Side-chain swaps in an antibody against RsfS

We start with an antibody Fv modelled against the ribosomal silencing factor RsfS from Actinomycetota, with loops from both its heavy chain (HC) and light chain (LC) resting on the target. Every structure here, and every gain, loss or unchanged result, is computed rather than measured.

The target sequence: MKSQWIELALQAINDKLGEETSVVDVGDVIGITDHFVITCGRNTRQVRAIVEEIEDAIKKGTGPSPRRIEGLTDFKWVLMDYGDFVVHVFDLKEHEHYQLDKLWSDAPTEKIV

The starting design: VH: QVQLVQSGAEVKKPGASVKVSCKASGYGASRAVIHWVRQAPGQGLEWMGYINPSRGTTKYNEKFKGKATMTSDTSASTAYMELSSLRSDDTAVYYCARVPLRPLLILDYWGQGTTVTVSS VL: DIVMTQSPSTLSASVGDRVTITCKASQSVYPYVAWYQQKPGKAPKLLISDATRLQSGVPSRFSGSGSGTEFTLTISSLQPDDFATYFCQQNLNGRYTFGQGTKLEIK

Predicted complex (target, then binder):
Amino acid sequence: MKSQWIELALQAINDKLGEETSVVDVGDVIGITDHFVITCGRNTRQVRAIVEEIEDAIKKGTGPSPRRIEGLTDFKWVLMDYGDFVVHVFDLKEHEHYQLDKLWSDAPTEKIV
Amino acid sequence: QVQLVQSGAEVKKPGASVKVSCKASGYGASRAVIHWVRQAPGQGLEWMGYINPSRGTTKYNEKFKGKATMTSDTSASTAYMELSSLRSDDTAVYYCARVPLRPLLILDYWGQGTTVTVSS
Amino acid sequence: DIVMTQSPSTLSASVGDRVTITCKASQSVYPYVAWYQQKPGKAPKLLISDATRLQSGVPSRFSGSGSGTEFTLTISSLQPDDFATYFCQQNLNGRYTFGQGTKLEIK
């Protein structure tokens, strides 16, 4: 069952024009979390905008604060750990390099258009 | 910075069991996903599985199902691995290691290793 | 399971040499390869993550490269501290397999 906060995150990503967005069900694969939400900004400014909008949208929806955020020094790959799901916001180059959705080729994946 | 400190060396007879501990310290230690890796004498590394104490999840390499049992004590920031029905070919160094959330799925900090020797 | 095959199994070299260790995966795993150094009696130490990313504190004489199924670890000018055993590792789909190791010995 997807967390209700993922829907708010996806709306925030859409509002800030995030690209290559997917939700990967990793709960049975790695044990770290239940879902990854993966998206891409064209540049580090857009990555920052997406991250800030996700946090704001979930907070306004009375959801939790992230337990931890990583990658705020350069905004090339930002990780937002919400416990039951983890949000990954990449710039273009890091997204192409890691291909994080491919890492889980055996996991159920919902691509968001 | 994370530190992983393991329990000391063990000498056991065939048929016994052994429980190895791995205590994590440092920022985020109580939430660390702990992997176990073994290395038989003069041989390479074998991934055994992991435990995530904060989610209560485990995953085992199929080779070690029924041999290894991974547990944890979150209040002590300690992961455990128990080996049952020990045989001489269970003689190895057993490492714990951490996987970060970023970059994913690399073993970036390792415990010092625990030597388990099984001899009659 | 994805098999990681290292070559050579043993490599003899002198201080100052450039050495290359190769790891071949049984299927495409790029970029999900790491390289580790292990000295006798010590835990493995991470050198390279994600095929090419040098870990903090690792000397710049170490580098990684690769694509698809073939990956290399290069040491550009061997130092005495570099004589050790080296392992590659893949982690696709959260399943870890290691190469069998390459022992780098002083010539």

Numbering is sequential along each chain, and antibody residues always carry HC or LC. In CDR-H3, HC Leu101, Leu104 and Leu105 cover a hydrophobic surface that includes target Ile30, Phe36, Leu79 and Leu103. Around them, HC Arg31, Arg55 and Arg102 pair with acidic side chains, while the LC lies along the target from Glu94 to Asp106. This design is our first running best.

What happens if HC L105Y puts an aromatic ring into CDR-H3? The predicted effect is neutral. The leucine nestles against target Ile30, Leu103 and Trp104, whereas the tyrosine keeps only Leu103. A larger side chain need not cover more of the target, and the leucine stays.

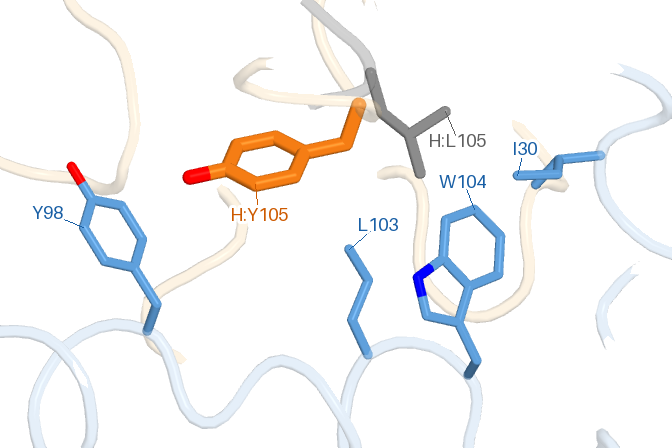
HC L105Y, with the old side chain in gray, the new one in orange, and target Ile30, Tyr98, Leu103 and Trp104 in blue. The close-ups each come from a single predicted structure, whose polar contacts are dashed; the text goes by what most predictions agree on, which may be fewer bonds.

How does a positive charge in CDR-L3, LC L92R, fare? Predicted binding is about the same. Hydrophobic contact with target Leu103 gives way to a hydrogen bond to the backbone of target Lys102. The antibody also shifts, bringing HC Tyr27 to target Arg67 and taking HC Tyr50 off target Ile30. These exchanges may cancel, and the swap is set aside.

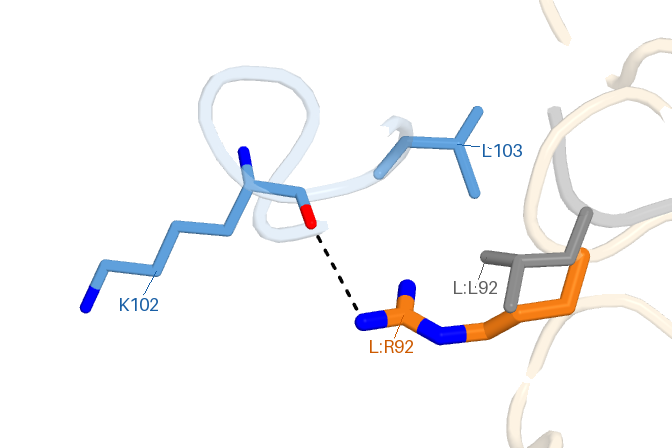
LC L92R beside target Lys102 and Leu103.

What does LC P31A do to CDR-L1? It leaves predicted binding essentially unchanged and is not kept. The proline rests on target His97 and Tyr98, while alanine only grazes His97. New contacts elsewhere, including a hydrogen bond from LC Arg53 to target Tyr98, may make up the difference.

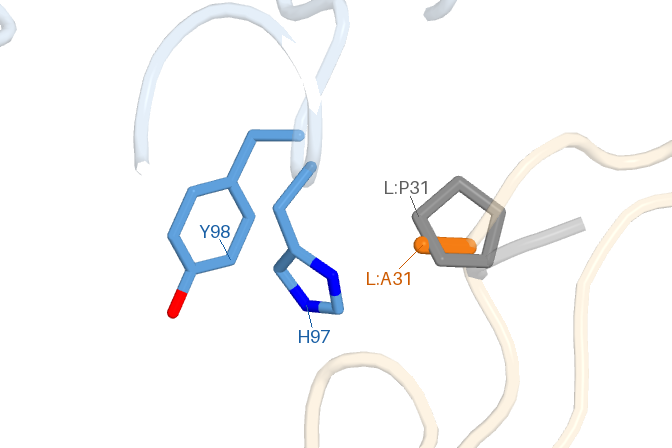
LC P31A with target His97 and Tyr98.

What if we pair HC N52H in CDR-H2 with LC G94E in CDR-L3? This mutant is predicted to bind much like the running best, which stands. The asparagine's hydrogen bond to the backbone of target Gly31 is replaced by one from histidine to the backbone of target Gly27, with the ring against target Asp28 and Gly31. The glutamate leans on target Val29, which glycine hardly reaches. Against these gains, the shifted pose loses the salt bridge between HC Arg55 and target Asp84.

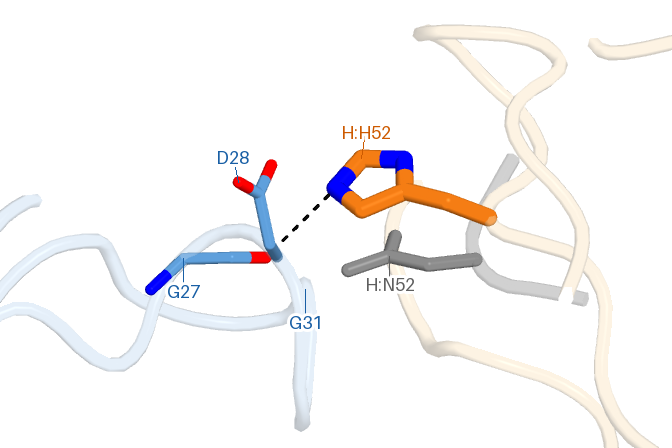
HC N52H near target Gly27, Asp28 and Gly31, with the old binder laid onto the new pose.

Does ring size matter in CDR-L1, as with LC Y32W? The predicted effect is neutral, so the tyrosine stays. It hydrogen-bonds to the backbone of target Tyr98 and Gln99 and lies against Tyr98 and Leu103. Tryptophan keeps the bond to target Tyr98 and spreads over Gln99, Lys102 and Leu103. Either ring seems to serve, perhaps because both combine a flat face with a hydrogen-bond donor.

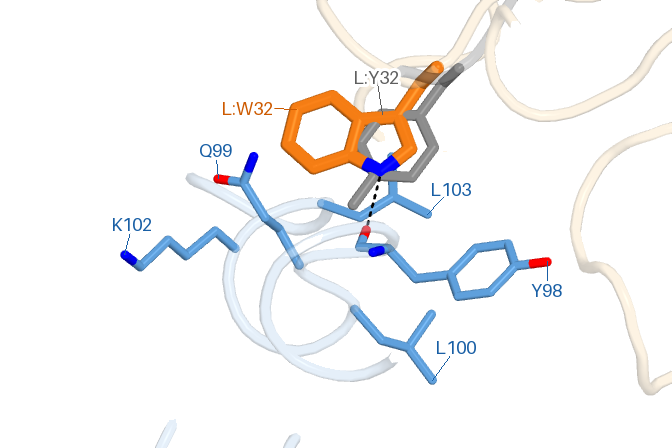
LC Y32W among target Tyr98, Gln99, Leu100, Lys102 and Leu103.

And what of tryptophan in CDR-H3, with HC L104W? The mutant is neither a better nor a poorer predicted binder, and it is dropped. Leucine touches target Phe36 and Leu100, while tryptophan keeps Leu100 and trades Phe36 for Trp77. This patch apparently accepts extra bulk without rewarding it.

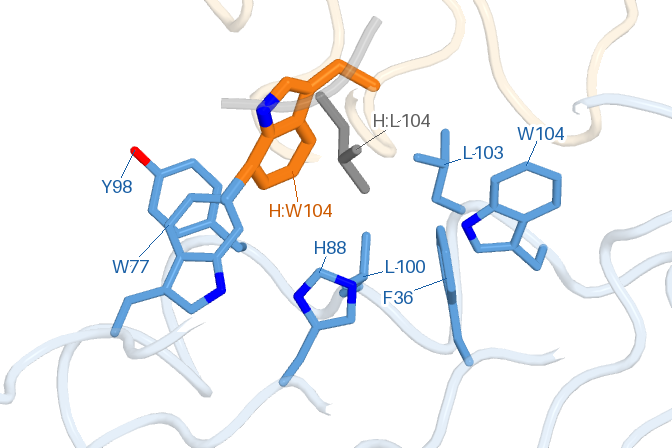
HC L104W with surrounding target residues, including Phe36, Trp77 and Leu100.

What comes of the longer reach of LC T52R in CDR-L2? Predicted binding holds level. Threonine scarcely meets target His97, whereas arginine lies against it and forms a hydrogen bond. The cost of ordering and desolvating a flexible, charged side chain may offset that contact. The swap is not carried forward.

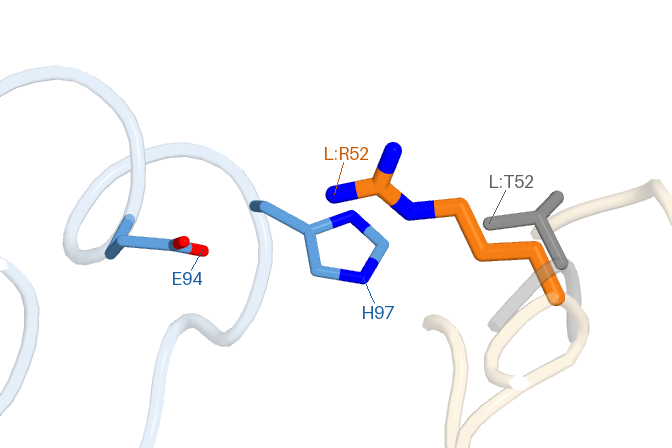
LC T52R near target Glu94 and His97.

How does the target take two phenylalanines, HC V33F in CDR-H1 and HC R55F in CDR-H2? The pair is predicted to weaken binding greatly and is rejected. Beforehand, HC Val33 touches target Ile32, and HC Arg55 lies over target Ile32 and Thr33 while forming salt bridges with Asp34 and Asp84. The mutant cannot be placed reliably, so we have no new contacts to read. Lost charge pairing and crowding are both plausible, but neither swap can be singled out.

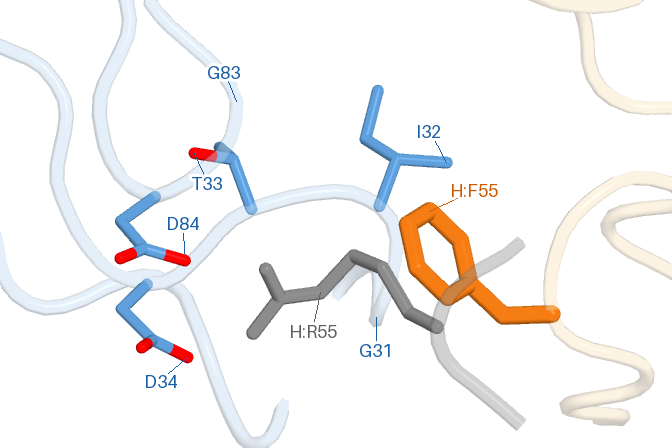
HC R55F with target Gly31, Ile32, Thr33, Asp34, Gly83 and Asp84.

Back in CDR-L3, what does LC L92Y bring? It makes no appreciable difference to predicted binding. Leucine sits against target Leu103, but tyrosine only brushes target Lys102 and Leu103 as the pose shifts. Since leucine, arginine and tyrosine fare alike, this position looks tolerant. We keep the leucine.

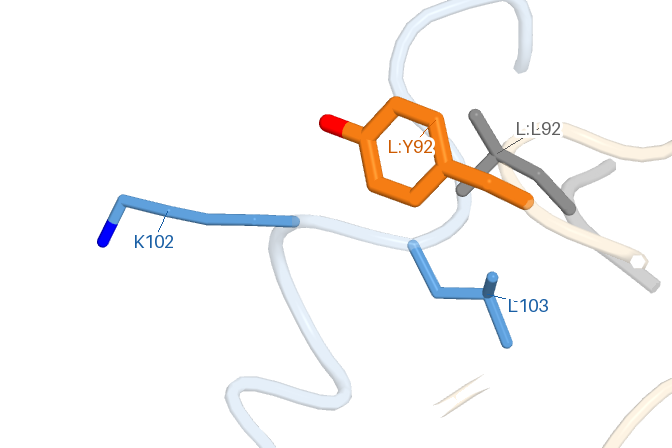
LC L92Y beside target Lys102 and Leu103.

What would you expect from HC N52Q together with LC R53S? The predicted effect is neutral, and neither swap is kept. In CDR-H2, glutamine touches target Gly31 without the asparagine's hydrogen bond. In CDR-L2, serine gives up the arginine's salt bridge to target Glu94 and just skims target Tyr98. That bridge appears dispensable, at least in this combination.

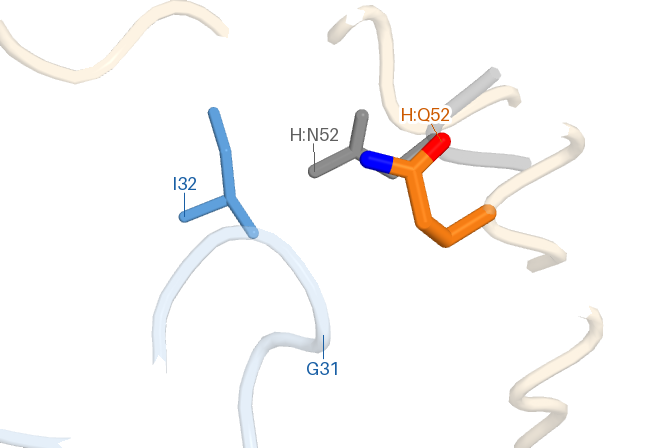
HC N52Q with target Gly31 and Ile32.

How about an acidic side chain in CDR-L1, LC P31E? It gives a comparable predicted binder, so the running best stands. The proline's close fit against target His97 and Tyr98 becomes glancing contact with those residues and Gln99. Together with the alanine result, this suggests that little depends on the proline ring.

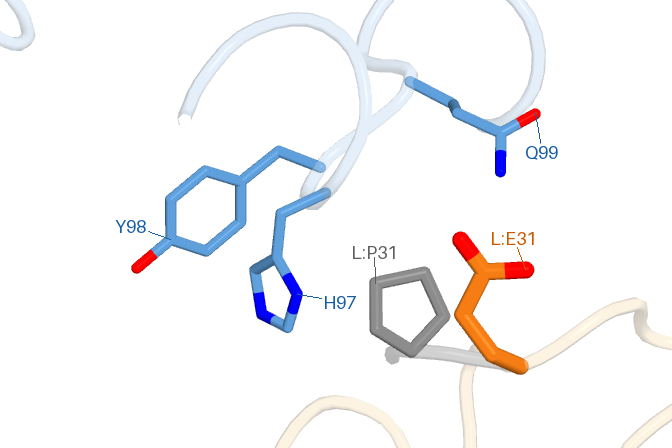
LC P31E near target His97, Tyr98 and Gln99.

What follows when HC R102H shortens a side chain in CDR-H3? The swap is predicted to strengthen binding, and this mutant becomes the running best. Arginine forms a salt bridge with target Glu70 and a hydrogen bond to the backbone of target Trp77. Histidine gives up both and rests on target Trp77 and Leu79. Meanwhile the antibody moves, bringing HC Tyr27 onto target Ile32 and Arg67. The gain may lie in the overall fit, but similar rearrangements accompany neutral mutants, so the contacts do not fully explain it.

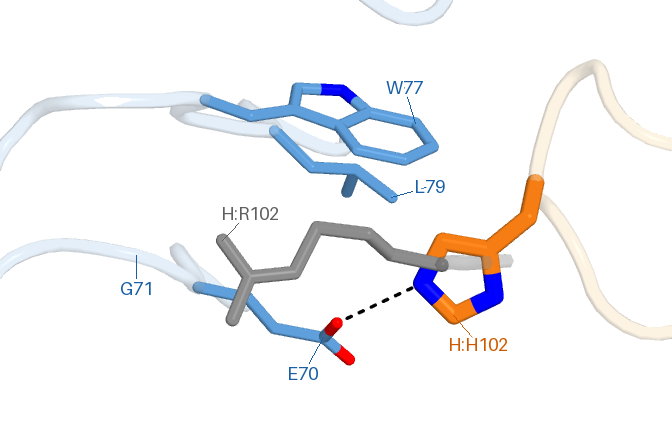
HC R102H with target Glu70, Gly71, Trp77 and Leu79.

On this background, what do HC A32W in CDR-H1 and HC R55Y in CDR-H2 do? Their predicted effect is strongly negative, and both are discarded. Tryptophan settles against target Ile32, which alanine hardly touches. In the running best, HC Arg55 forms salt bridges with target Asp25, Asp28 and Asp34. Tyrosine preserves its contact with target Gly27 and Asp28 but replaces those bridges with a hydrogen bond to Asp34. Both mutants that remove this arginine fare badly, suggesting that the acidic patch needs a positive partner, although both also add bulk to CDR-H1.

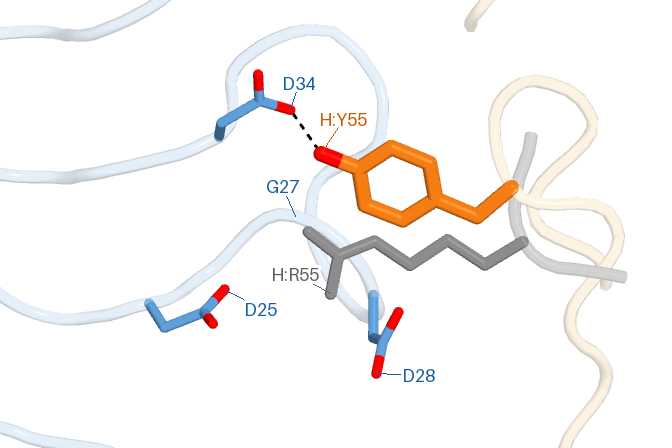
HC R55Y among target Asp25, Gly27, Asp28 and Asp34.

Where does HC Y27D in CDR-H1, combined with HC R98K at the base of CDR-H3, take us? It yields a poorer predicted binder, which is not kept. The tyrosine lies against target Ile32 and Arg67 and hydrogen-bonds to Arg67 and Asp81, while aspartate only grazes Arg67. The lysine loses the faint contact that HC Arg98 makes with target Ile32. A negative charge may be unwelcome near target Asp81, or HC Arg98 may help shape its loop. The paired swaps leave that open.

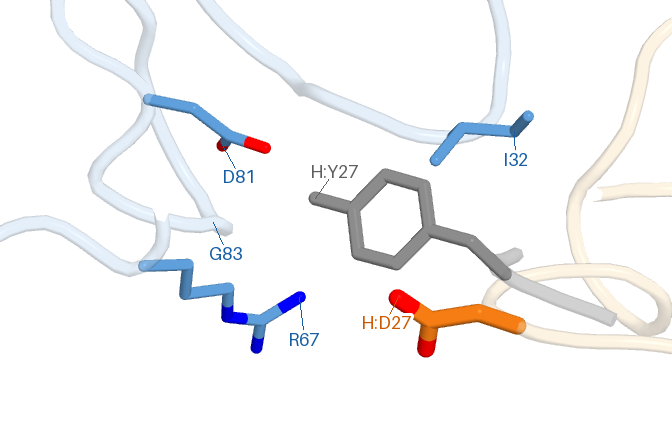
HC Y27D with target Ile32, Arg67, Asp81 and Gly83.

What if HC Y27G removes that side chain altogether? The predicted effect is positive, and the swap joins HC R102H in the running best. Glycine keeps none of the tyrosine's contacts and makes no lasting ones of its own. The pose shifts, and HC Arg31 leaves target Asp34 and Asp84 for Asp81, despite coming near the like charge of target Arg67. Glycine may let the loop settle more comfortably, though the contacts alone do not account for the gain. Simply losing the ring is therefore unlikely to explain the previous mutant.

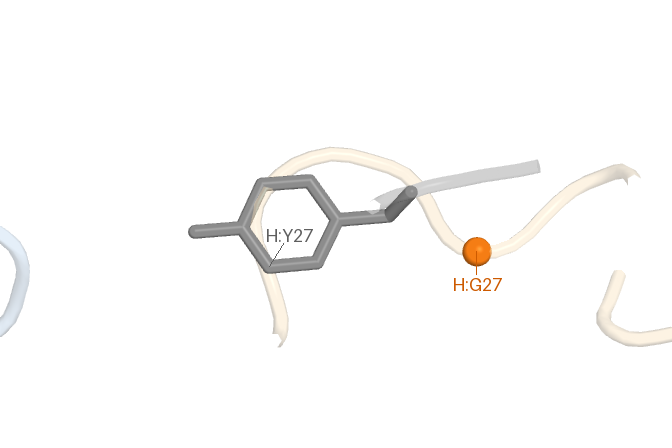
HC Y27G, with the old binder laid onto the new pose and no target residue close enough to be drawn.

What happens when HC H102R restores the CDR-H3 arginine alongside HC D108L in the same loop? The pair is predicted to strengthen binding, and both swaps are kept. Histidine at this stage touches target Glu70 and Leu79. Arginine regains the salt bridge to target Glu70 and the hydrogen bond to the Trp77 backbone, and lies along Trp77 and Leu79. The pose shifts again, returning HC Arg31 to target Asp34 and Asp84. Neither aspartate nor leucine at HC position 108 holds a contact with the target, so any contribution there is presumably indirect. We cannot credit either swap alone.

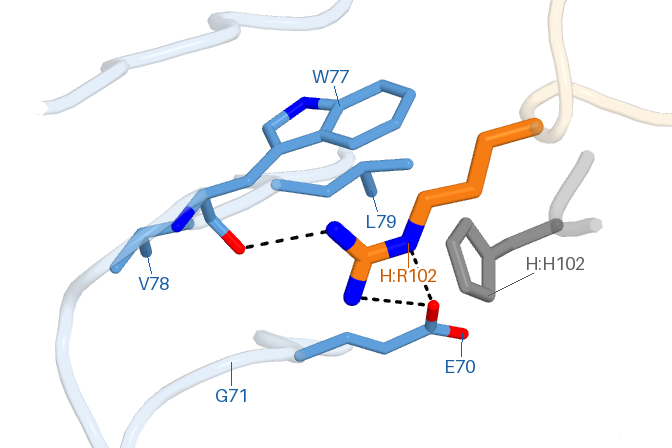
HC H102R beside target Glu70, Gly71, Trp77, Val78 and Leu79.

This mutant is the overall best and a far better predicted binder than the starting design. With HC Arg102 restored, it differs from the start only by HC Y27G and HC D108L.

Its sequence: VH: QVQLVQSGAEVKKPGASVKVSCKASGGGASRAVIHWVRQAPGQGLEWMGYINPSRGTTKYNEKFKGKATMTSDTSASTAYMELSSLRSDDTAVYYCARVPLRPLLILLYWGQGTTVTVSS VL: DIVMTQSPSTLSASVGDRVTITCKASQSVYPYVAWYQQKPGKAPKLLISDATRLQSGVPSRFSGSGSGTEFTLTISSLQPDDFATYFCQQNLNGRYTFGQGTKLEIK

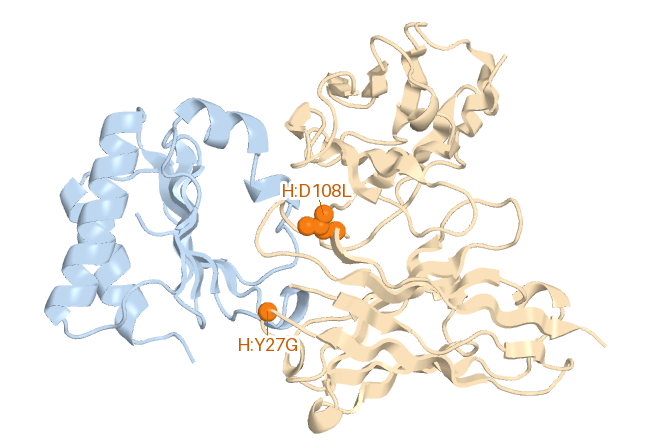
The whole final complex, with the target in pale blue, the binder in pale orange and the side chains that differ from the start as orange spheres.

So what does this target want from a binder? The predictions favor a hydrophobic CDR-H3 flanked by positive charges. In the confidently modelled final interface, HC Leu101 covers target Ile32, Phe36, Leu79 and Val86, while HC Leu104 and Leu105 meet target Leu103 and Trp104. HC Arg31 and Arg55 face the cluster of target Asp25, Asp28, Asp34 and Asp84. HC Arg102 pairs with target Glu70, although histidine also serves there, depending on the background. The LC supplies an aromatic hydrogen-bond donor at position 32, and LC Asn93 bonds to the target backbone at Leu103, Ser105 and Asp106.

LC positions 31, 52, 53 and 92 tolerate the swaps tried without predicted benefit. The predictions argue against replacing HC Arg55 with an aromatic residue while enlarging CDR-H1, and against combining HC Y27D with HC R98K. They favor keeping the hydrophobic core and its neighboring arginines, together with glycine at HC position 27 and leucine at HC position 108, which make no steady contact themselves but may help the loops sit well on the target.